# An antibody Fv against a DUF3606 domain

A phenylalanine near the end of a helix, just before a short glycine and serine loop, is the landmark of this site. The target is a DUF3606 domain-containing protein from Sphingobacteriaceae, possibly a single domain of it. All structures and effects on binding here are a model's predictions, not measurements.

Target sequence: MNNAMLLTKKDQELISMSAEEEVNFWANKWGVTKETVKSAVKFSGSNSVSQVYTYLVKSKKVHLS

Starting Fv: VH: QVQLVQSGAEVKKPGSSVKVSCKASGGTLSKYPVSWVRQAPGQGLEWMGWIIPAIDLSNYAQKFQGRVIITADESSNTAYMELNSLKSEDTAVYYCAKNNEDFDVEYNDDDYDPDLIWGQGTMVTVSS VL: DIVLTQTPLSLPVSLGDQASISCRSSQSVDDSDGFIDFHWYLQKPGQSPKLLIYKTSNRQSGVPDRFSGSGSGTDFTLKISRVEAEDLGVYFCSQQFGVSRLTFGAGTKLELK

Co-folded model of the target and the binder:
Amino acid sequence: MNNAMLLTKKDQELISMSAEEEVNFWANKWGVTKETVKSAVKFSGSNSVSQVYTYLVKSKKVHLS
Amino acid sequence: QVQLVQSGAEVKKPGSSVKVSCKASGGTLSKYPVSWVRQAPGQGLEWMGWIIPAIDLSNYAQKFQGRVIITADESSNTAYMELNSLKSEDTAVYYCAKNNEDFDVEYNDDDYDPDLIWGQGTMVTVSS
Amino acid sequence: DIVLTQTPLSLPVSLGDQASISCRSSQSVDDSDGFIDFHWYLQKPGQSPKLLIYKTSNRQSGVPDRFSGSGSGTDFTLKISRVEAEDLGVYFCSQQFGVSRLTFGAGTKLELK
């Protein structure tokens, strides 16, 4: 699966950045800090789960296993 | 002081492609978002997309999806914008702009530096 | 997609006048947690755009205090208390998500009557 297809599959789900528990949920799921999730939103320019995840993988904060 | 120098003006025929370069000196592009913005004569600014060179992550504005390819070459400290299937309405000055925020610096609620460093612009004229 | 609507598109003035430029976003930015910011740029003929006001109301270094920005939600305003010749040009509002995604308004040309 290429990066474009990965983004398309996950574009419908958003992280509510004002909801601390949502940020914590994704941080825990991905094994990163909430600050790392916030950085990914900042640099990807998106709160889309798929775009944030793509950033985390490409920036080597998360590895596919 | 980082400076961005873009390739020279180009005259193109409809249906062809153009590739504009943006070379940095006095600092690296690698860890910073680099955007491409165009401006048709007498018109406003139009954001086309961006790249973070070190991680080869790019995204494009919906209007340009499928026609634009933004790339970078870290060894030459140069970003590129390629626009395909040119039309007369693609006649514009094309700018690159570097953000000053290193993608490796983790968010800590501090303000980011919103300023951009702009290239001088590249005029691309599309005429039959 | 976010649409920024600037008014007016052309603003003829005499030197010394007050000037006011409005920008309206198609979506509210009130819940940004610092991820959505509003900026103003000035572009003089033959030059690249220059950041003037960032994060709604902060003047960039070297910007005179006759420039002020304000707003919230969907409505933002740039004011110039006393227009000088060096202020002529095209003003753009911009909305930025994080650091990488930008949207611009169509511009307001500040010009002499």
């Amino acid at each position: 699966m290429n990066n474009a297809m990965l983004l398309t599959k996950k574009d419908q789900e958003l992280i509510s950045m004002s909801a601390e528990e949502e940020v914590n949920f994704w941080a825990n799921k991905w094994g990163v800090t909430k600050e790392t999730v916030k950085s990914a939103v900042k640099f990807s320019g998106s709160n889309s789960v798929s775009q944030v995840y793509t950033y985390l993988v490409k920036s080597k904060k998360v590895h596919l296993s | 002081q980082v400076q961005l120098v873009q390739s020279g003006a180009e005259v193109k025929k409809p249906g062809s492609s153009v590739k504009v370069s943006c070379k940095a000196s006095g600092g690296t592009l690698s860890k910073y978002p680099v955007s491409w913005v165009r401006q048709a004569p007498g018109q406003g600014l139009e954001w086309m997309g961006w790249i973070i060179p070190a991680i080869d992550l790019s995204n494009y504005a919906q209007k340009f999806q499928g026609r634009v390819i933004i790339t970078a070459d870290e060894s030459s400290n140069t970003a590129y914008m390629e626009l395909n299937s040119l039309k007369s309405e693609d006649t514009a000055v094309y700018y690159c702009a570097k953000n000053n925020e290193d993608f490796d610096v983790e968010y800590n609620d501090d303000d980011y530096d919103p300023d951009l460093i702009w290239g001088q612009g590249t005029m691309v004229t599309v005429s039959s | 997609d976010i649409v920024l609507t600037q008014t007016p598109l052309s603003l003829p003035v005499s030197l010394g006048d007050q000037a006011s430029i409005s920008c309206r976003s198609s979506q509210s930015v009130d819940d940004s947690d610092g991820f959505i910011d509003f900026h103003w740029y000035l572009q003089k003929p033959g030059q690249s755009p220059k950041l003037l006001i960032y994060k709604t109301s902060n003047r960039q270094s070297g910007v005179p205090d006759r420039f002020s920005g304000s707003g919230s939600g969907t409505d933002f305003t740039l004011k110039i208390s006393r227009v000088e010749a060096e202020d002529l040009g095209v003003y753009f509002c911009s909305q930025q998500f994080g650091v990488s995604r930008l949207t611009f308004g169509a511009g307001t040309k500040l010009e002499l009557k």

HC and LC mark the antibody's heavy and light chains, each numbered sequentially, and unprefixed residues belong to the target. At the start, HC Pro33, Ile52, Glu101 and Phe103 gather around that phenylalanine, Phe43, while the third LC loop meets the stretch from Val41 to Asn47. Each candidate is built on the current lead and compared with it.

## Candidate 1

HC glutamate 106 to serine, with LC serine 100 to arginine, scores far below the starting design. HC Glu106 had hydrogen-bonded to Thr33, and LC Ser100 to the backbone of Phe43 and Gly45. Arginine may be too long for that spot, but the model cannot place the complex reliably, and neither substitution can be singled out.

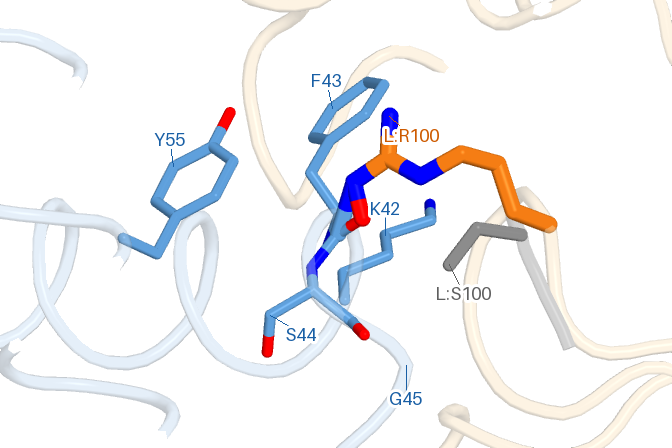
LC serine 100 to arginine near Phe43, Ser44 and Gly45, with the old side chain gray, the new one orange and target residues blue. Only one of the repeated predictions is pictured each time, with dashes for its possible hydrogen bonds; the text counts only contacts that most of the models share.

## Candidate 2

For HC glutamate 106 to tyrosine and LC arginine 101 to threonine, the predicted effect is strongly negative. HC Glu106 had sat near the like-charged Glu35, and LC Arg101 against Gly45. Removing a possible repulsion is not enough in this pairing, and with the binding geometry uncertain, the cause stays open.

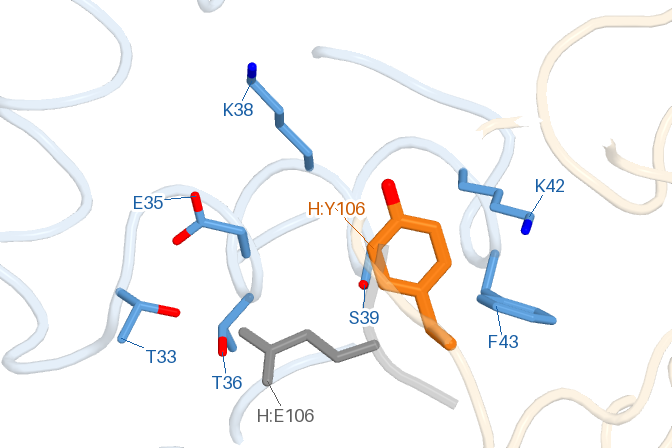
HC glutamate 106 to tyrosine, overlaid on the earlier pose near Thr33, Glu35 and Thr36.

## Candidate 3

HC tyrosine 107 to phenylalanine, with LC aspartate 33 to histidine, scores level with the current lead and is not kept. HC Phe107 retains the packing on Lys38 and Ser39 and the backbone hydrogen bond to Ser39, and also reaches Lys42, so the hydroxyl appears dispensable. LC His33 rests on Ser18, which the aspartate only grazed.

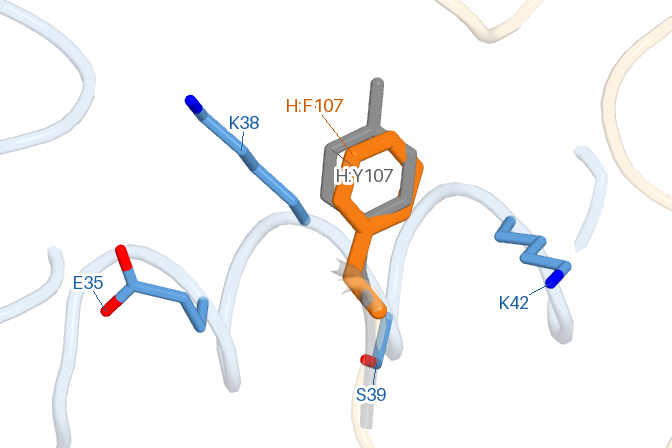
HC tyrosine 107 to phenylalanine beside Lys38, Ser39 and Lys42.

## Candidate 4

Combining HC isoleucine 52 to arginine with HC phenylalanine 103 to tyrosine has a large negative predicted effect. Both original residues lay against Phe43, and HC Phe103 also met Tyr55 and Ser59. A charge in this greasy patch could be costly, though no dependable arrangement emerges to confirm it.

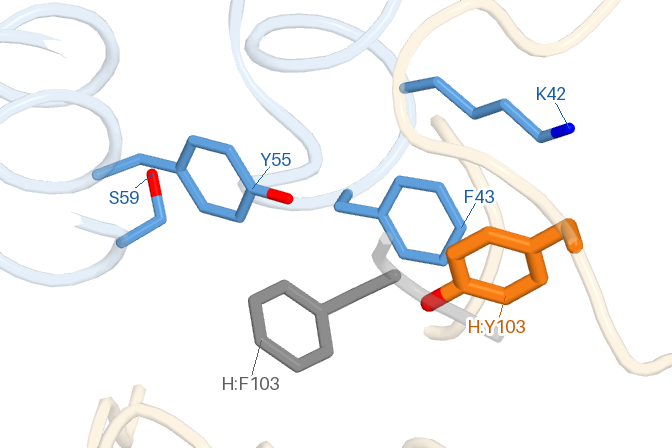
HC phenylalanine 103 to tyrosine, overlaid on the earlier pose near Phe43, Tyr55 and Ser59.

## Candidate 5

LC glycine 34 to threonine and LC aspartate 37 to glutamate together score above the starting design, giving a new lead. Neither position had a persistent contact, and now LC Thr34 merely brushes Met17 and Asn47. Elsewhere, HC Asp104 gains a salt bridge to Lys61 and HC Tyr107 reaches Glu35, while LC Phe97 loses Asn47 and LC Ser100 its bond to Phe43. The benefit may be indirect, through the shape of the first LC loop.

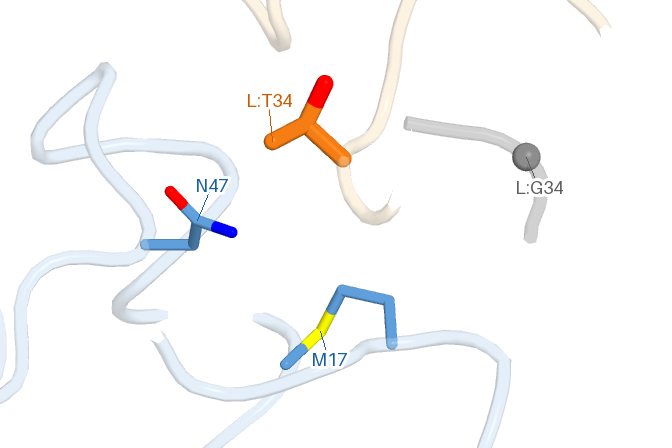
LC glycine 34 to threonine near Met17 and Asn47, with the old binder overlaid on the new pose.

## Candidate 6

With HC phenylalanine 103 to asparagine and LC aspartate 33 to glutamate, the design scores far below the current lead. HC Asn103 gives up the ring's packing on Phe43 and Ser59. LC Asp33, which in the lead hydrogen-bonds to Ser16 and Asn47, becomes a glutamate that only skims Asn47. The Lys61 salt bridge goes too. Both positions lose their hold, so either could be responsible.

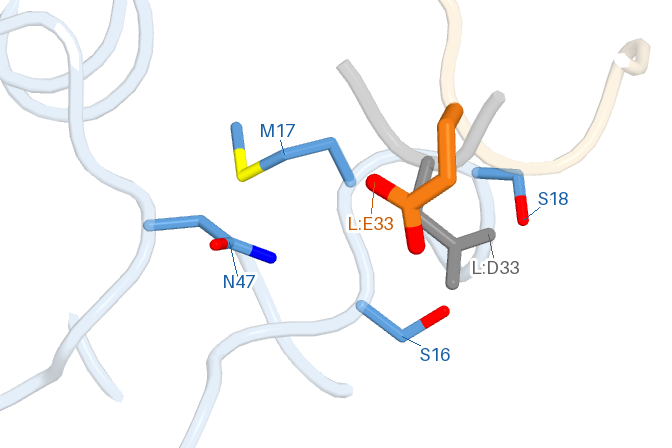
LC aspartate 33 to glutamate beside Ser16, Met17, Ser18 and Asn47.

## Candidate 7

This candidate combines HC phenylalanine 103 to isoleucine, HC tyrosine 112 to aspartate, LC aspartate 31 to glutamine and LC isoleucine 36 to leucine. The predicted effect is positive, and all are carried forward. HC Ile103 keeps a hydrophobic surface on Phe43 but drops Ser59, and the other positions make no lasting contact before or after. LC Phe97 recovers Asn47, while the Lys61 salt bridge disappears. No single substitution can claim the gain.

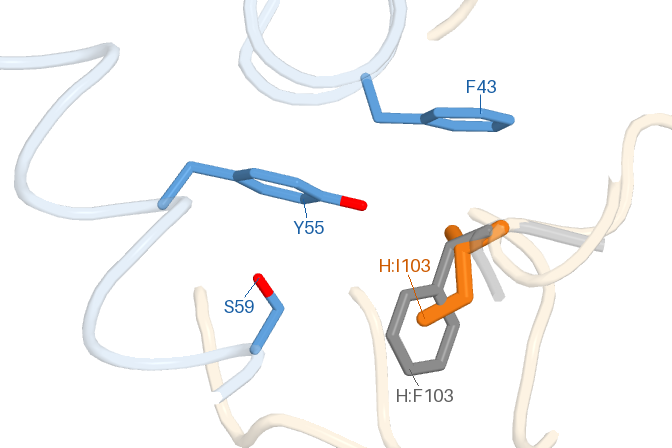
HC phenylalanine 103 to isoleucine near Phe43, Tyr55 and Ser59.

## Candidate 8

HC proline 33 to tyrosine, paired with LC phenylalanine 35 to arginine, has a sharply negative predicted effect. HC Tyr33 still packs on Phe43 and adds a hydrogen bond to its backbone, though HC Ile52 loses touch with it. LC Arg35 abandons the whole patch the phenylalanine covered: Met17, Lys38, Val41 and Lys42. A positive charge between lysines is the likelier culprit, but it is not tested alone.

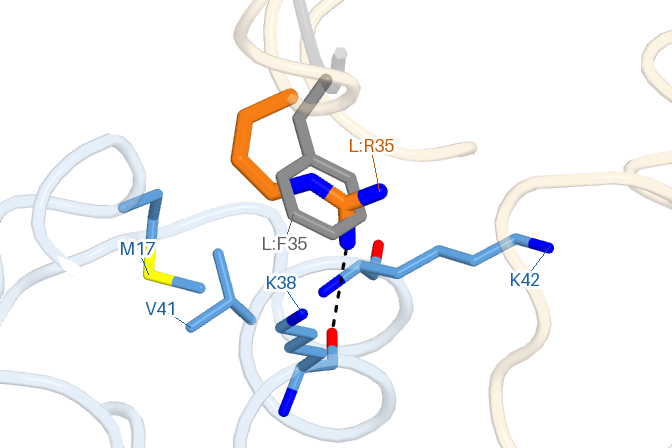
LC phenylalanine 35 to arginine beside Met17, Lys38, Val41 and Lys42.

## Candidate 9

LC leucine 36 to serine scores above the current lead and replaces it. Neither side chain engages the target, yet LC Ser100 picks up a hydrogen bond to the Gly45 backbone. Perhaps the smaller residue lets the LC loops settle differently; direct contacts do not explain it.

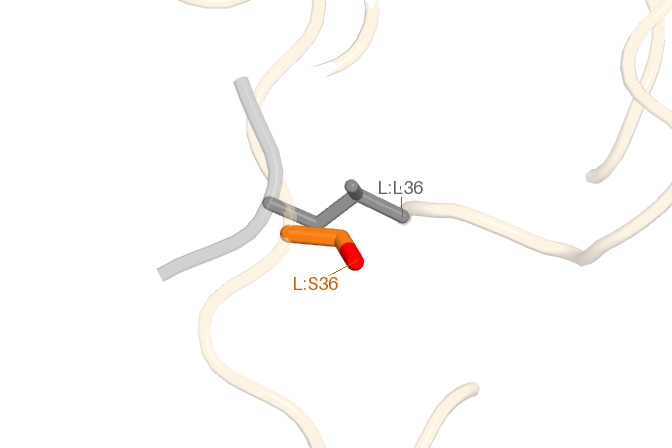
LC leucine 36 to serine, with no target residue close enough to be drawn.

## Candidate 10

The predicted effect of HC isoleucine 103 to threonine with HC tyrosine 107 to leucine is heavily negative. HC Thr103 comes away from Phe43. Where the tyrosine lay along Glu35, Lys38, Ser39 and Lys42, HC Leu107 hardly reaches Ser39, and HC Glu101 loses its salt bridge to Lys42. The smaller side chains seem to leave this helix poorly covered, despite new contacts elsewhere.

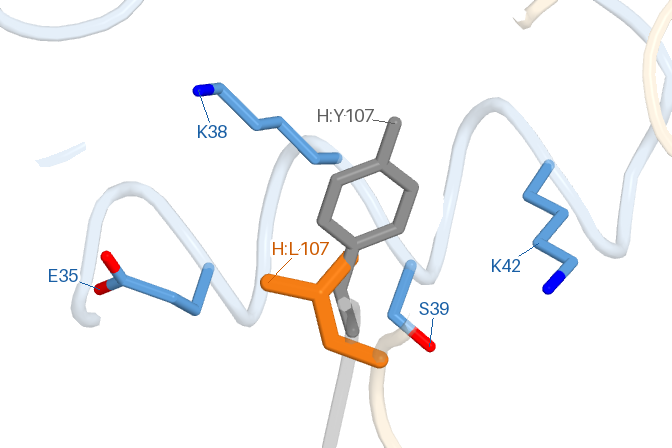
HC tyrosine 107 to leucine along Glu35, Lys38, Ser39 and Lys42.

## Candidate 11

LC serine 100 to glycine scores below the current lead. The hydrogen bonds to the backbone of Phe43 and Gly45 vanish, as does the one from LC Arg101 to Gly45. Serine's hydroxyl probably secures the loop against the helix end, and glycine's flexibility may loosen it further.

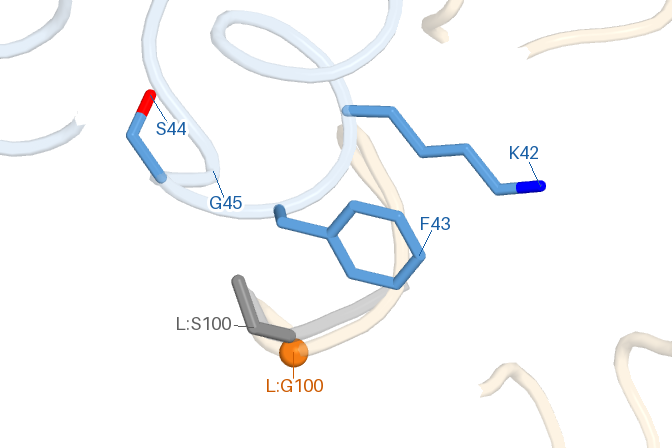
LC serine 100 to glycine next to Phe43, Ser44 and Gly45.

## Candidate 12

HC proline 33 to valine has a positive predicted effect and becomes the current lead. Valine makes only glancing contact with Phe43, where proline packed against it, but LC Ser100 adds a hydrogen bond to the Ser44 backbone. HC Glu101 stops packing on Lys42, HC Glu106 leaves Glu35, and HC Tyr107 loses its bond to Ser39. A subtle reseating may be responsible, though the contacts give no clear answer.

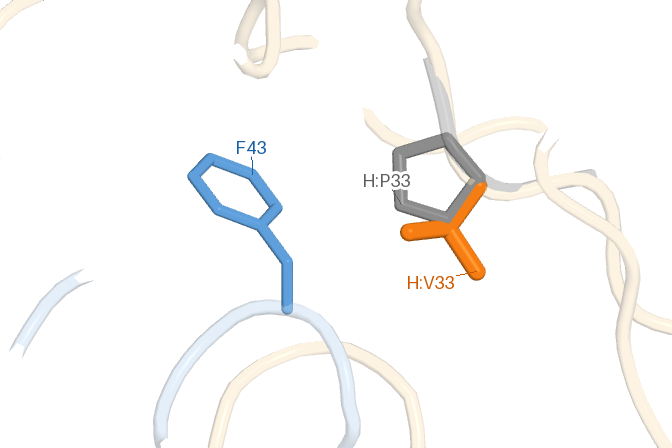
HC proline 33 to valine beside Phe43.

## Candidate 13

HC isoleucine 55 to tyrosine leaves the prediction essentially unchanged, so isoleucine stays. The ring rests on the same target residues, Tyr55, Lys58 and Ser59, while HC Asp56 loses its backbone hydrogen bond to Lys58. There appears to be room for bulk here, but no reward.

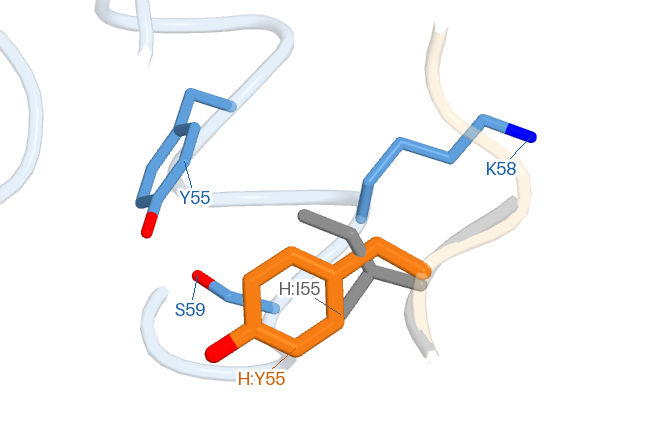
HC isoleucine 55 to tyrosine against the target's Tyr55, Lys58 and Ser59.

## Candidate 14

Taken alone, HC isoleucine 103 to asparagine scores below the current lead. Asparagine still meets Phe43 and even hydrogen-bonds to Tyr55, but LC Ser100 loses its bond to Ser44. An amide is presumably a poorer partner than a hydrocarbon for the Phe43 ring, consistent with candidates 6 and 10.

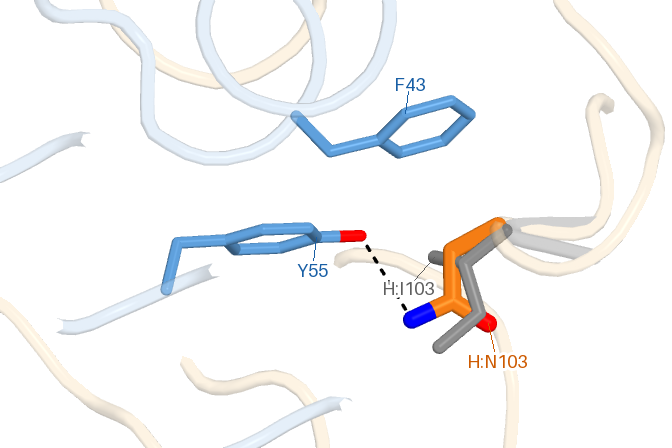
HC isoleucine 103 to asparagine near Phe43 and Tyr55.

## Candidate 15

For LC serine 100 to tryptophan, the predicted effect is strongly negative. Tryptophan keeps hydrogen bonds to Phe43 and Ser44 and packs on Ser44 and Gly45, but the bond to Gly45 is gone. LC Arg101 stops packing on Gly45, and HC Glu106 again approaches the like-charged Glu35. The indole likely crowds a tight spot, as arginine may have in candidate 1.

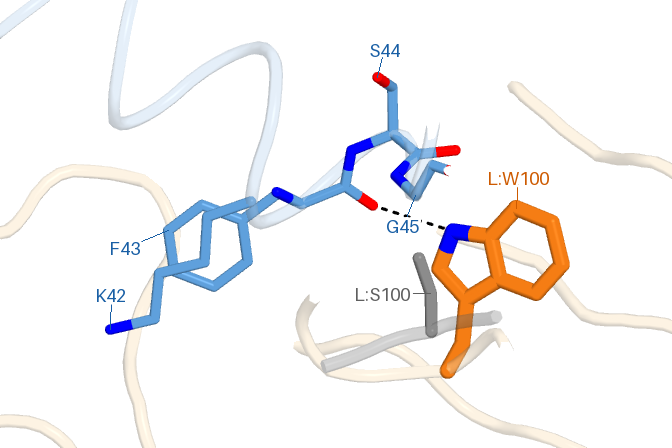
LC serine 100 to tryptophan next to Phe43, Ser44 and Gly45.

## Candidate 16

LC serine 32 to asparagine is predicted to be neutral and is not adopted. Both residues just graze Ser18, so this polar swap at the rim probably has little to gain or lose.

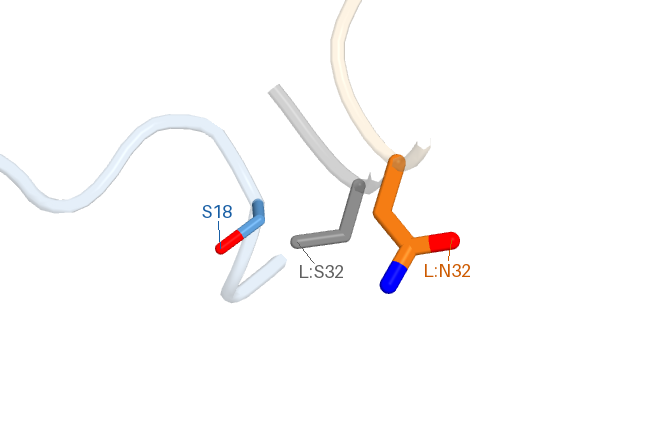
LC serine 32 to asparagine near Ser18.

## Candidate 17

HC isoleucine 103 to tyrosine scores about level with the current lead, which stands. Tyrosine packs on Phe43 as isoleucine did. HC Asp104 regains its salt bridge to Lys61 and HC Asp111 makes a backbone hydrogen bond to Lys42, without net benefit. This tolerance points toward HC Arg52 as the trouble in candidate 4, although the background differs.

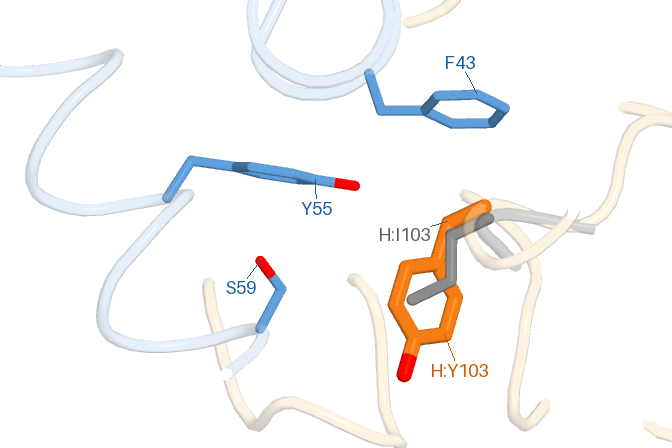
HC isoleucine 103 to tyrosine near Phe43, Tyr55 and Ser59.

## The final design

Candidate 12 is the best overall, scoring far above the start with a confidently predicted interface. It carries HC Val33, Ile103 and Asp112, and LC Gln31, Thr34, Ser36 and Glu37.

Final Fv: VH: QVQLVQSGAEVKKPGSSVKVSCKASGGTLSKYVVSWVRQAPGQGLEWMGWIIPAIDLSNYAQKFQGRVIITADESSNTAYMELNSLKSEDTAVYYCAKNNEDIDVEYNDDDDDPDLIWGQGTMVTVSS VL: DIVLTQTPLSLPVSLGDQASISCRSSQSVDQSDTFSEFHWYLQKPGQSPKLLIYKTSNRQSGVPDRFSGSGSGTDFTLKISRVEAEDLGVYFCSQQFGVSRLTFGAGTKLELK

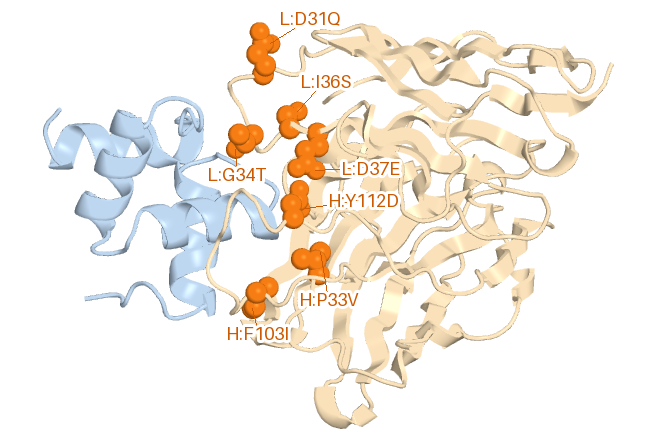
The final complex, with the target pale blue, the binder pale orange and side chains that differ from the start as orange spheres.

## What this target wants

The predictions favor a largely hydrophobic side chain against Phe43 at HC 103, isoleucine or an aromatic ring, and a small hydroxyl at LC 100 to bond with the backbone from Phe43 to Gly45. They also appear to favor aromatics at HC 107 and LC 35, lying along Lys38 and Lys42.

Around this core, the modelled interface keeps HC Glu101 paired with Lys42, LC Val99 bonded backbone to backbone with Lys42, and LC Phe97 across Val41 and the following loop. HC Trp50 covers Ser44, while HC Ile55 and Leu57 rest on Tyr55 and Lys58. Of these, only HC 55 was varied.

The predictions disfavor glycine or bulk at LC 100 and small polar residues at HC 103. On evidence from paired substitutions only, they also argue against arginine at HC 52 or LC 35 and leucine at HC 107. Extra contacts alone do not ensure better predicted binding, and several gains come from positions that scarcely meet the target, notably in the first LC loop.